Trial Problems: A Helical Minibinder for a Phage Connector Protein

The target is a phage gp6-like head-tail connector protein from an Alphaproteobacteria bacterium; proteins of this family help join a phage's DNA-filled head to its tail. The binder is a minibinder of 66 residues. Every structure and every binding outcome below comes from computer prediction, not from a laboratory measurement.

Target sequence: MKTQLISMAVQLPVLLSEARDFLKISHQDEGALIASYIRAATTACETFTARKLISQQWQLTLNNWRGDGPEGVIQIPLSPLLSIDKIEVWTTGAFQVIAPANYLLDNVSYLAKIVPQTGYQWPEPETDVAGISITVSAGFGDSQNDVPPDIRLGLLHWLAAAYDGGQMADNQAVLMAEKLWQPYRRLAL

Starting binder sequence: EEERESLKKLIEEFLKEAGEDEDPVEIFKELYEEAPKSKSPKVKEKLERLLEFLIKQYRRQKAARR

The predicted pose of the binder on its target:
């Protein structure tokens, strides 16, 4: 399974004003620089937790419907999974969209799954490589308010450490951020 | 410009370590490309330090996972 980012998050998980207040910056200058600190903190958090913060769209490419689990069940390695935006299969010389009524998102378990409806059989791709394309949306939501408050506080501590230049006290701020993020960490099986 | 060459080597070395994981690579490329475009020497320095800080934290997190 290959994964590729299609549409990046359109908002930051922390507002510029929140970052300025936390850094005790009273001017409105350097918005692009502050946004860079927020994006770096976001990347650090997404790496640490293995979760996406603000909604972003990813394409998953498969060669066949066989996974490691039950026949026809597709495990999705992106979390939290918000939606299955479309599923396409290469048949009759083109990618054909599978009607959403033919499958379900099982988002209750630890790892999100796509399950075919009872009696539905996945169409067999007419190519051996990359014949299945699944487009999904992952994240806590579209808005900074959808991101858990503990994650957002950790982002502020992390970006403040980065802003102040990486001294010994800054390492403790990073460790604080990681403690706040720890409950959201997705464990690998 | 010599500082940019040193930073380029750091990024290239780091990308070998990370492999082909696209998620962290995009922010590293963004920071590397944006720092030279800044007209403020102070902002340029801060972006370069941010990139170094991010690489340091990424390496620390990877070491802890092993």
């Amino acid at each position: 399974m290959k994964t590729q980012l299609i549409s990046m998050a359109v908002q930051l998980p922390v507002l510029l004003s929140e970052a300025r207040d936390f850094l005790k910056i009273s001017h409105q200058d350097e918005g692009a620089l502050i946004a860079s600190y927020i994006r770096a903190a976001t990347t650090a958090c997404e790496t640490f937790t293995a979760r996406k913060l603000i909604s972003q769209q990813w394409q998953l490419t498969l060669n066949n419907w066989r996974g490691d689990g039950p026949e026809g069940v597709i495990q999705i390695p992106l979390s939290p999974l918000l939606s299955i935006d479309k599923i396409e299969v290469w048949t009759t010389g083109a990618f054909q969209v599978i009607a959403p009524a033919n499958y379900l998102l099982d988002n209750v378990s630890y790892l999100a799954k796509i399950v075919p409806q009872t009696g539905y059989q996945w169409p067999e791709p007419e190519t051996d490589v990359a014949g299945i394309s699944i487009t999904v949306s992952a994240g806590f939501g579209d808005s900074q308010n959808d991101v858990p408050p503990d994650i957002r506080l950790g982002l502020l501590h992390w970006l403040a450490a980065a802003y102040d230049g990486g001294q010994m006290a800054d390492n403790q701020a990073v460790l604080m951020a990681e403690k706040l993020w720890q409950p959201y960490r997705r464990l690998a099986l | 410009e010599e500082e940019r060459e040193s930073l380029k080597k750091l990024i290239e070395e780091f990308l070998k370590e990370a492999g082909e994981d696209e998620d962290p690579v995009e922010i590293f490329k963004e920071l590397y490309e944006e720092a030279p475009k800044s007209k403020s020497p102070k902002v340029k320095e801060k972006l370069e330090r941010l990139l170094e800080f991010l690489i340091k934290q990424y390496r620390r997190q990877k070491a802890a996972r092993r």

In the predicted complex, the binder's third helix supplies most of the interface. Its L50, F53, L54 and Q57 lie against a largely nonpolar target surface that includes A40, W158, A161, A162 and V174. V43, K46 and L47 sit near the target's L33, while Y58, Q61 and R65 reach toward T47 and F48. R60 pairs with the target's E178. From the second helix, I27 rests on the target's R39 and T43, and the binder's E30 forms a salt bridge with R39. In the loop before that helix, D23 pairs with K52 and touches W58, though it also lies near the like-charged E46.

Each trial makes its substitutions in the parent sequence, meaning the best design so far. A trial's substitutions are carried forward only if the result says so.

Trial 1. L50 touches the target's S36, Y37, A40 and W158, and R65 hydrogen-bonds to the backbone of T47 while lying near the like-charged R185. Do L50I and R65A together improve binding to the target?
Result: No, they are predicted to make binding worse, and the parent sequence stands. I50 keeps S36 and Y37 but loses A40 and W158, A65 has no steady contact, and the whole pose shifts. A likely reason is the lost nonpolar contact at 50, the lost hydrogen bond at 65, or both.

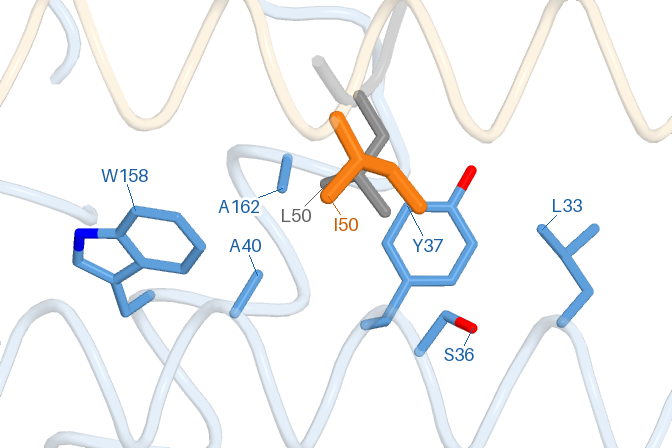
Close-up of L50I near the target's L33, S36, Y37, A40, W158 and A162, with the old side chain gray, the new one orange and the target's residues blue. These views use one predicted model apiece and draw its polar contacts as dashes; some don't hold up in repeat predictions, and the text doesn't count them.

Trial 2. L50 has the same four neighbors, and R60 forms a salt bridge with the target's E178. Do L50W and R60V together favor binding or disfavor it?
Result: They strongly disfavor it, according to the prediction, so neither is kept. The model no longer places the binder reliably, so there are no new contacts to read. Perhaps tryptophan is too bulky for position 50, but valine also gives up the charge pairing at 60, and the trial cannot separate the two.

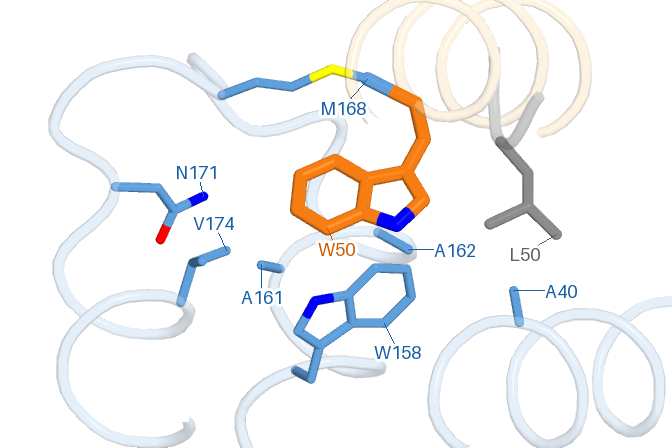
Close-up of L50W, with the target's A40, W158, A161, A162, M168, N171 and V174.

Trial 3. E34 and K42 have no steady target contact, while Q57 touches W158 and V174. Tell me whether E34Q, K42R and Q57F together affect how the binder binds the target.
Result: They seem to: predicted binding improves, and all three join the parent sequence. F57 now reaches A44, F48, W158, M168, V174 and E178. R42 forms a salt bridge with the target's E30 and a hydrogen bond to Y163, while Q34 still touches nothing steadily. The larger nonpolar surface at 57 and the new charge pairing at 42 may both help, though neither is tested alone.

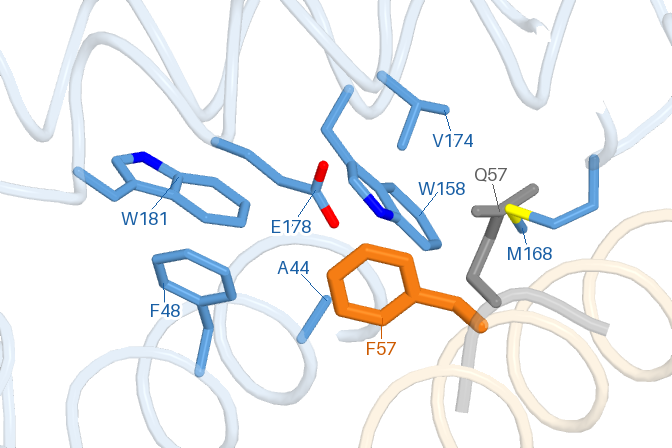
Close-up of Q57F beside the target's A44, F48, W158, M168, V174, E178 and W181.

Trial 4. K46 now touches L33, Y37 and Y163, with hydrogen bonds to Y37 and to the backbone of Y163; Y58 rests on T47. Do K46Q and Y58W together improve binding to the target?
Result: No, the prediction is roughly neutral, and the parent sequence is unchanged. Q46 keeps only L33, and W58 merely grazes T47. Elsewhere, I27 regains R39, R60 hydrogen-bonds to the backbone of M168, and Q61 hydrogen-bonds to R185. These gains may offset the losses.

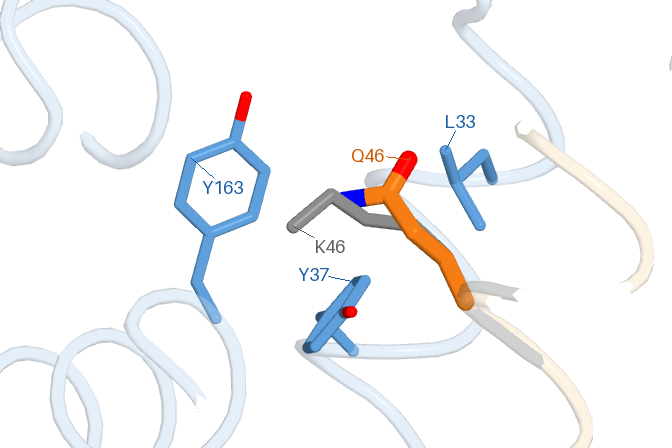
Close-up of K46Q, with the target's L33, Y37 and Y163.

Trial 5. F57 has the broad set of contacts gained in Trial 3, and R60 touches M168 and pairs with E178. Do F57M and R60K together favor binding or disfavor it?
Result: Neither, it seems; predicted binding is about the same, and the substitutions are dropped. M57 retains W158 and V174, whereas K60 makes no steady contact. Methionine is still nonpolar, which may be why the loss of contacts costs so little.

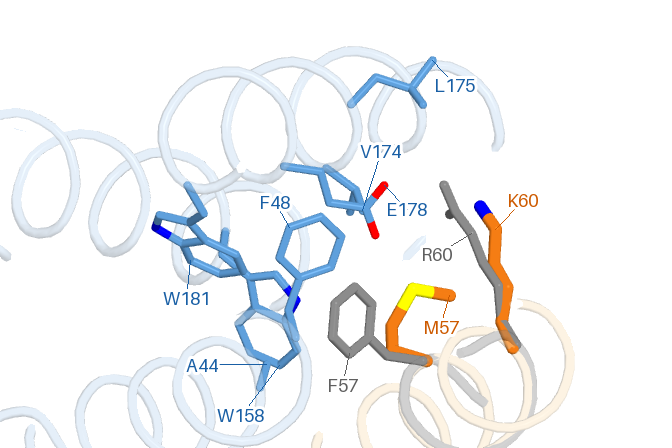
Close-up of F57M and R60K, with the target's A44, F48, W158, V174, L175, E178 and W181.

Trial 6. K46 has the contacts described in Trial 4, L54 lies against A40, A44 and W158, and Y58 touches T47. Tell me whether K46L, L54V and Y58Q together affect how the binder binds the target.
Result: They don't appear to, by the model's estimate, and the parent sequence stays. L46 holds L33 and Y163 and keeps a backbone hydrogen bond to Y37. V54 has only slight contact with A40 and W158, and Q58 has none that is steady. New contacts from I27 to R39 and A40, and from R49 to the backbone of Y163, may compensate.

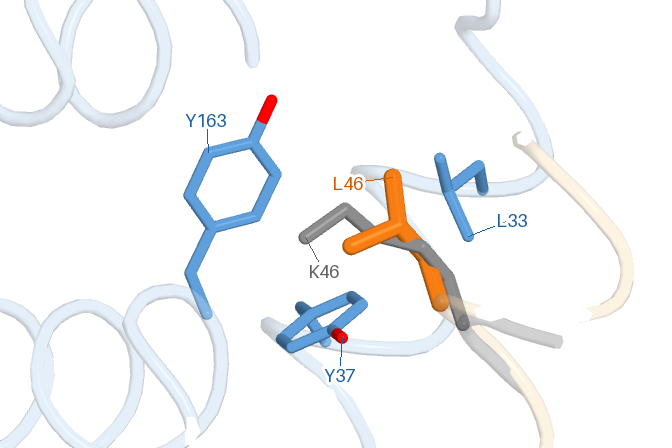
Close-up of K46L, with the target's L33, Y37 and Y163.

Trial 7. K46 contacts L33, Y37 and Y163, and L50 sits against S36, Y37, A40 and W158. Do K46H and L50S together improve binding to the target?
Result: No, they are predicted to make binding much worse, and neither is carried forward. The model offers no dependable placement for the changed binder. Small, polar serine probably cannot replace leucine's nonpolar contact, although K46H may contribute.

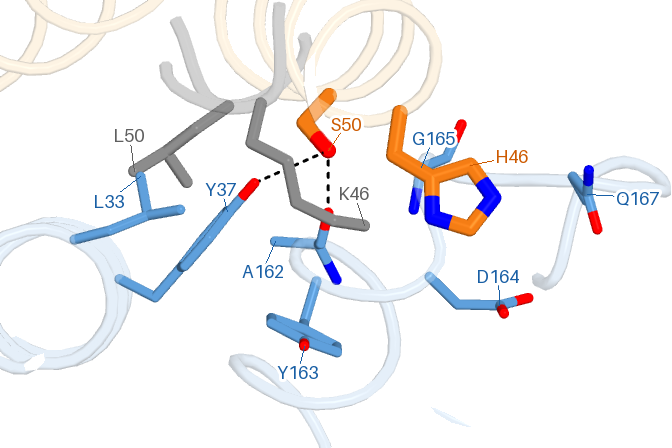
Close-up of L50S and K46H, with the target's L33, Y37, A162, Y163, D164, G165 and Q167.

Trial 8. D21 only grazes K2 and T3 of the target, while R60 touches M168 and pairs with E178. Do D21Q and R60W together favor binding or disfavor it?
Result: Neither, it seems; the predicted change is negligible, and the parent sequence remains. Q21 still grazes K2, and W60 touches M168 and A169 without the salt bridge. Tryptophan's nonpolar contact may make up for the lost charge pairing.

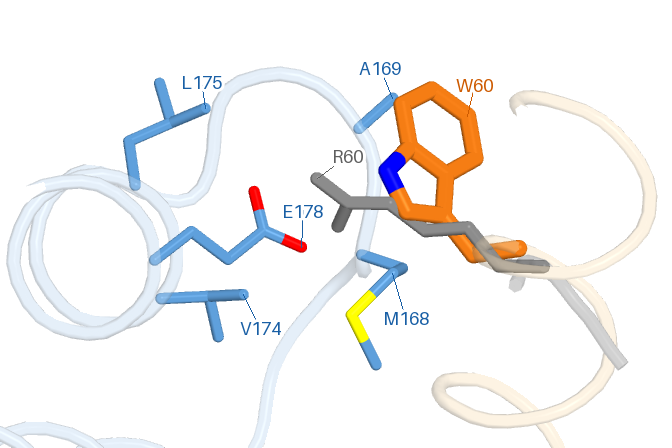
Close-up of R60W, with the target's M168, A169, V174, L175 and E178.

Trial 9. K46 contacts L33, Y37 and Y163, L47 touches L33, and Q61 touches F48. Tell me whether K46L, L47F and Q61N together affect how the binder binds the target.
Result: They don't appear to; predicted binding holds level, and none is kept. L46 touches L33, F47 moves to S36, and N61 stays on F48. V43 loses the target's E30 and L33, and R42 loses its hydrogen bond to Y163, but L31 gains R39 and A40. Gains and losses plausibly cancel.

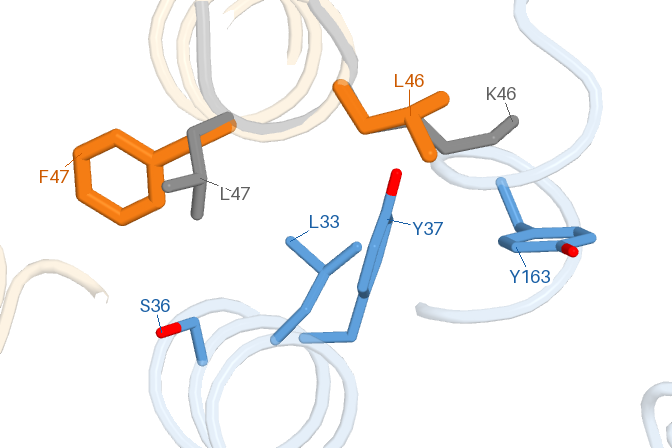
Close-up of K46L and L47F, with the target's L33, S36, Y37 and Y163.

Trial 10. Q34 has no steady target contact, and Y58 touches T47. Do Q34E and Y58F together improve binding to the target?
Result: No, the pair is predicted to be roughly neutral, and the parent sequence keeps Q34 and Y58. E34 remains without contact, while F58 touches T43 and A44 as well as T47. The extra contact at 58 seems to add little, perhaps because it lies beside polar threonines.

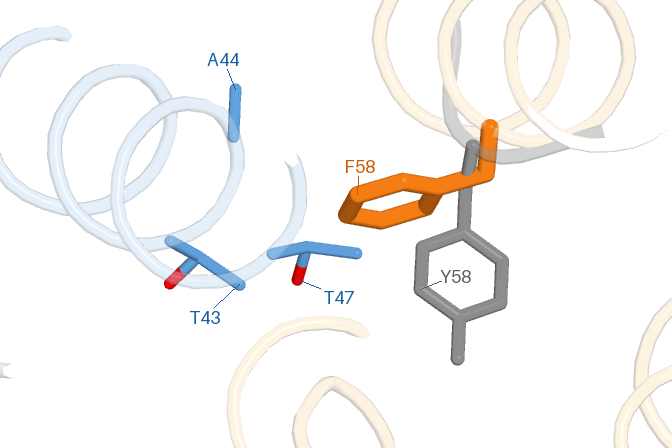
Close-up of Y58F, with the target's T43, A44 and T47.

Trial 11. D23 pairs with K52 and touches W58, and K56 touches M168. Do D23L and K56I together favor binding or disfavor it?
Result: They favor it, the model predicts, and both enter the parent sequence. L23 has no steady contact, and I56 stays on M168. Elsewhere, I27 gains R39 and R60 hydrogen-bonds to the backbone of M168. The contacts at the changed positions don't explain the gain, and the trial credits neither substitution alone.

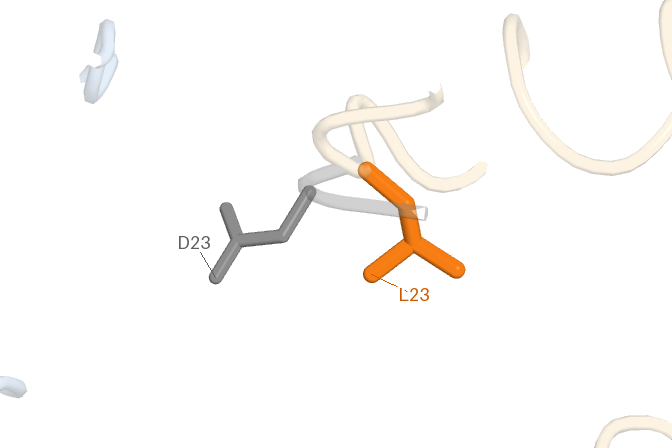
Close-up of D23L, with the old binder laid onto the new pose and no target residue close enough to be drawn.

Trial 12. F53 touches W158, A161, A162, M168 and V174, and L54 lies against A40, A44 and W158. Tell me whether F53M and L54H together affect how the binder binds the target.
Result: They seem to: predicted binding weakens, and the parent sequence stands. M53 loses only V174, while H54 adds T43 and hydrogen-bonds to the backbone of A40 and A44. More contacts at 54 do not rescue the design; losing the aromatic ring at 53 may be part of the reason.

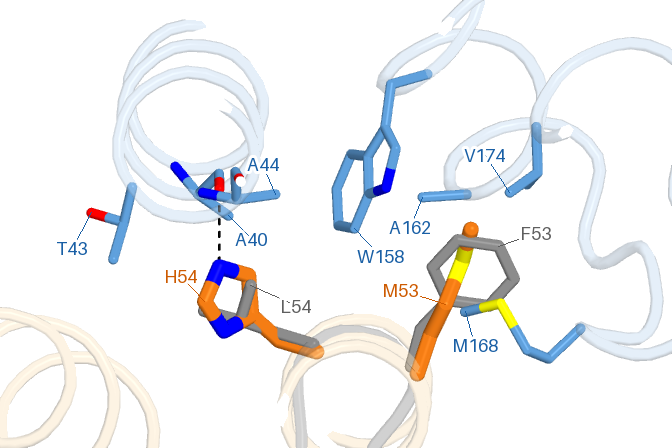
Close-up of F53M and L54H, with the target's A40, T43, A44, W158, A162, M168 and V174.

Trial 13. F53 and L54 have the same contacts as in Trial 12. Do F53L and L54R together improve binding to the target?
Result: No, they are predicted to make binding much worse, so both are discarded. L53 keeps only A162 and M168. R54 gains hydrogen bonds to T43, T47 and the backbone of A40 and T43, yet F57 loses F48 and M168. The likely cost is lost nonpolar contact, or a charge placed in a mostly nonpolar area.

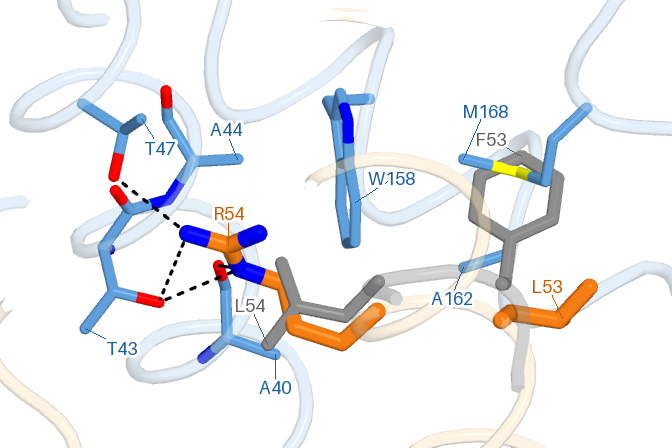
Close-up of F53L and L54R, with the target's A40, T43, A44, T47, W158, A162 and M168.

Trial 14. L54 lies against A40, A44 and W158, and I56 touches M168. Do L54A and I56A together favor binding or disfavor it?
Result: They favor it, by prediction, and both are carried forward. A54 only grazes W158, and A56 still touches M168. L23 gains T47, while F57 loses F48. Since contact at 54 shrinks, the contacts don't account for the improvement.

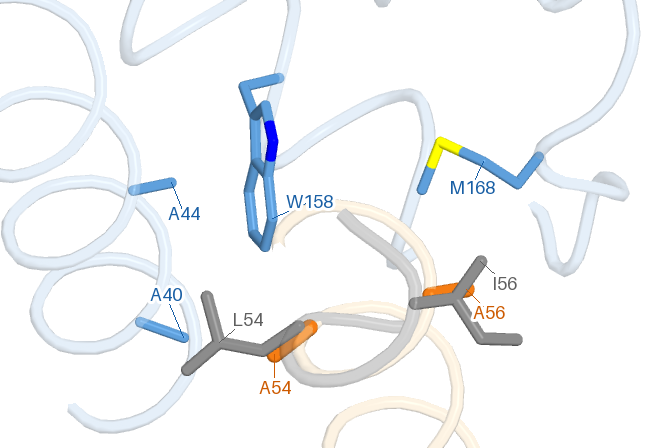
Close-up of L54A and I56A, with the target's A40, A44, W158 and M168.

Trial 15. L23 touches T47, I27 rests on R39, A40 and T43, and F53 touches W158, A161, A162, M168 and V174. Tell me whether L23V, I27Q and F53L together affect how the binder binds the target.
Result: They seem to: binding is predicted to weaken greatly, and the parent sequence is retained. V23 has no steady contact, Q27 barely reaches T43, and L53 keeps only W158 and A162. The binder's E30 also loses its salt bridge with R39. Polar glutamine at 27 and the smaller side chain at 53 are both plausible causes.

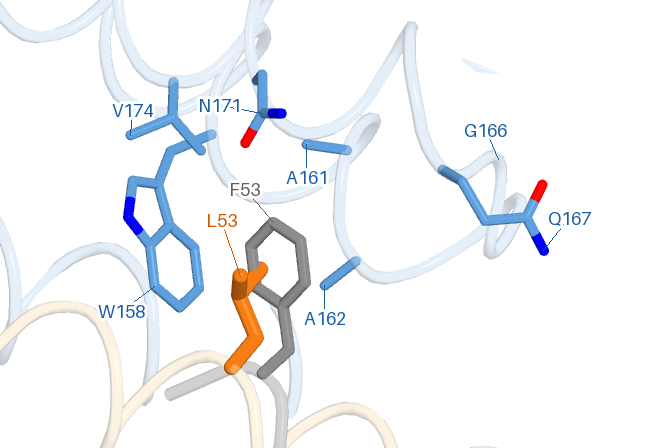
Close-up of F53L, with the target's W158, A161, A162, G166, Q167, N171 and V174.

Trial 16. P24 grazes W58, I27 rests on R39, A40 and T43, and P41 has no steady contact. Do P24A, I27L and P41E together improve binding to the target?
Result: No, they are predicted to make binding much worse, and none is accepted. L27 keeps all three neighbors, A24 grazes T43, and E41 touches nothing steadily. L23 moves from T47 to W58. These contacts don't explain so large a drop.

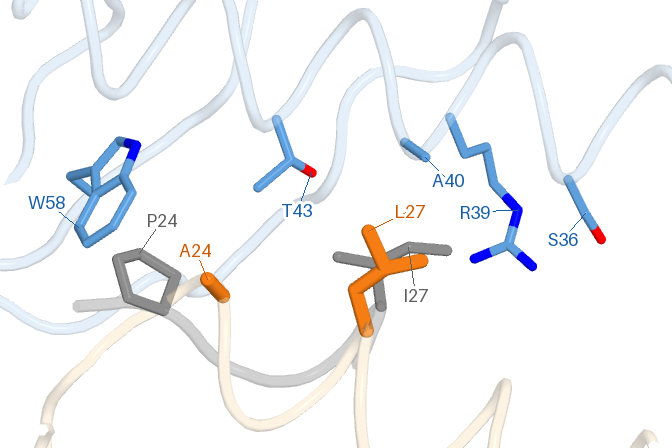
Close-up of I27L and P24A, with the target's S36, R39, A40, T43 and W58.

Trial 17. E26 has no steady target contact, and I27 again rests on R39, A40 and T43. Do E26I and I27L together favor binding or disfavor it?
Result: They strongly disfavor it in the model's ranking, and the parent sequence is unchanged. I26 grazes L5, L27 keeps its three neighbors, and L23 loses T47 while P24 gains T43. The contacts again leave the drop unexplained. I27L is common to this trial and Trial 16, so leucine's different shape is a suspect, though not an isolated one.

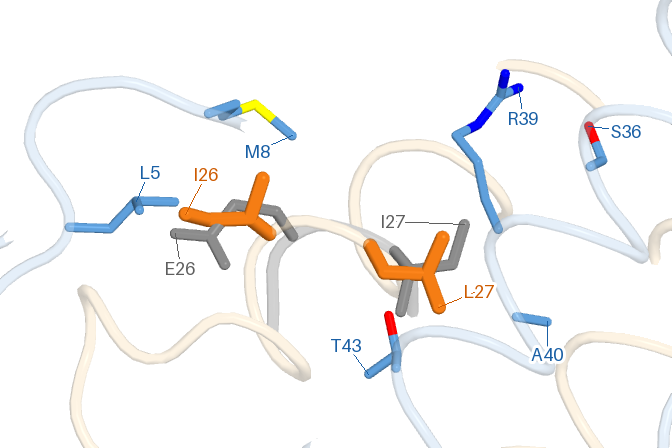
Close-up of I27L and E26I, with the target's L5, M8, S36, R39, A40 and T43.

The best design overall is the parent sequence left by Trial 14. It carries D23L, E34Q, K42R, L54A, K56A and Q57F, and is predicted to bind far better than the starting design.

Final binder sequence: EEERESLKKLIEEFLKEAGEDELPVEIFKELYEQAPKSKSPRVKEKLERLLEFAIAFYRRQKAARR

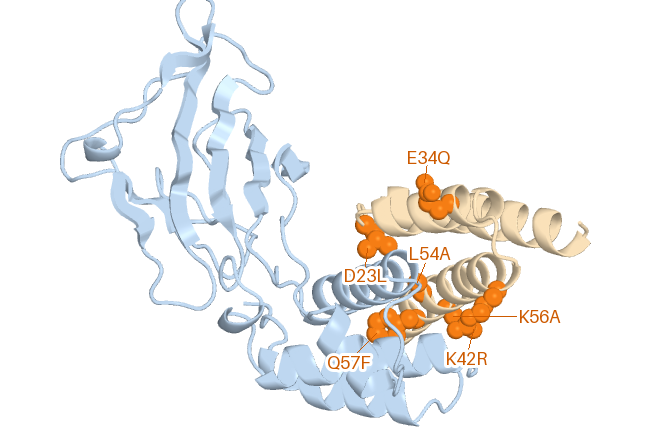
The whole final complex, with the target pale blue, the binder pale orange, and the side chains that differ from the start shown as orange spheres.

What this target wants from a binder

The predictions favor a nonpolar third helix set against the target's A40, W158, A161, A162, M168 and V174. Position 53 appears to want phenylalanine: both methionine and leucine appear only in weakened designs, always with other substitutions. Position 50 appears to want leucine, since isoleucine, tryptophan and serine all accompany losses, again in combination. At 57, a large nonpolar side chain looks suitable; phenylalanine arrives with a gain, and methionine is tolerated.

Position 54 seems to suit a small nonpolar residue. Alanine is part of an improvement and valine of a neutral trial, while histidine and arginine appear in weakened designs despite added hydrogen bonds. On the second helix, isoleucine at 27 is the safest choice, as glutamine and leucine both occur only in sharply weakened designs.

Arginine at 42 can pair with the target's E30, and nonpolar residues at 23 and 56 accompany gains, but none of these is proven alone. Positions 46, 58 and 60 look more forgiving: several replacements at each leave the prediction level, even when hydrogen bonds or the salt bridge to E178 disappear. The advice, then, is to protect the nonpolar core first, avoid polar or poorly fitting side chains there, and not to judge a substitution by its number of contacts alone.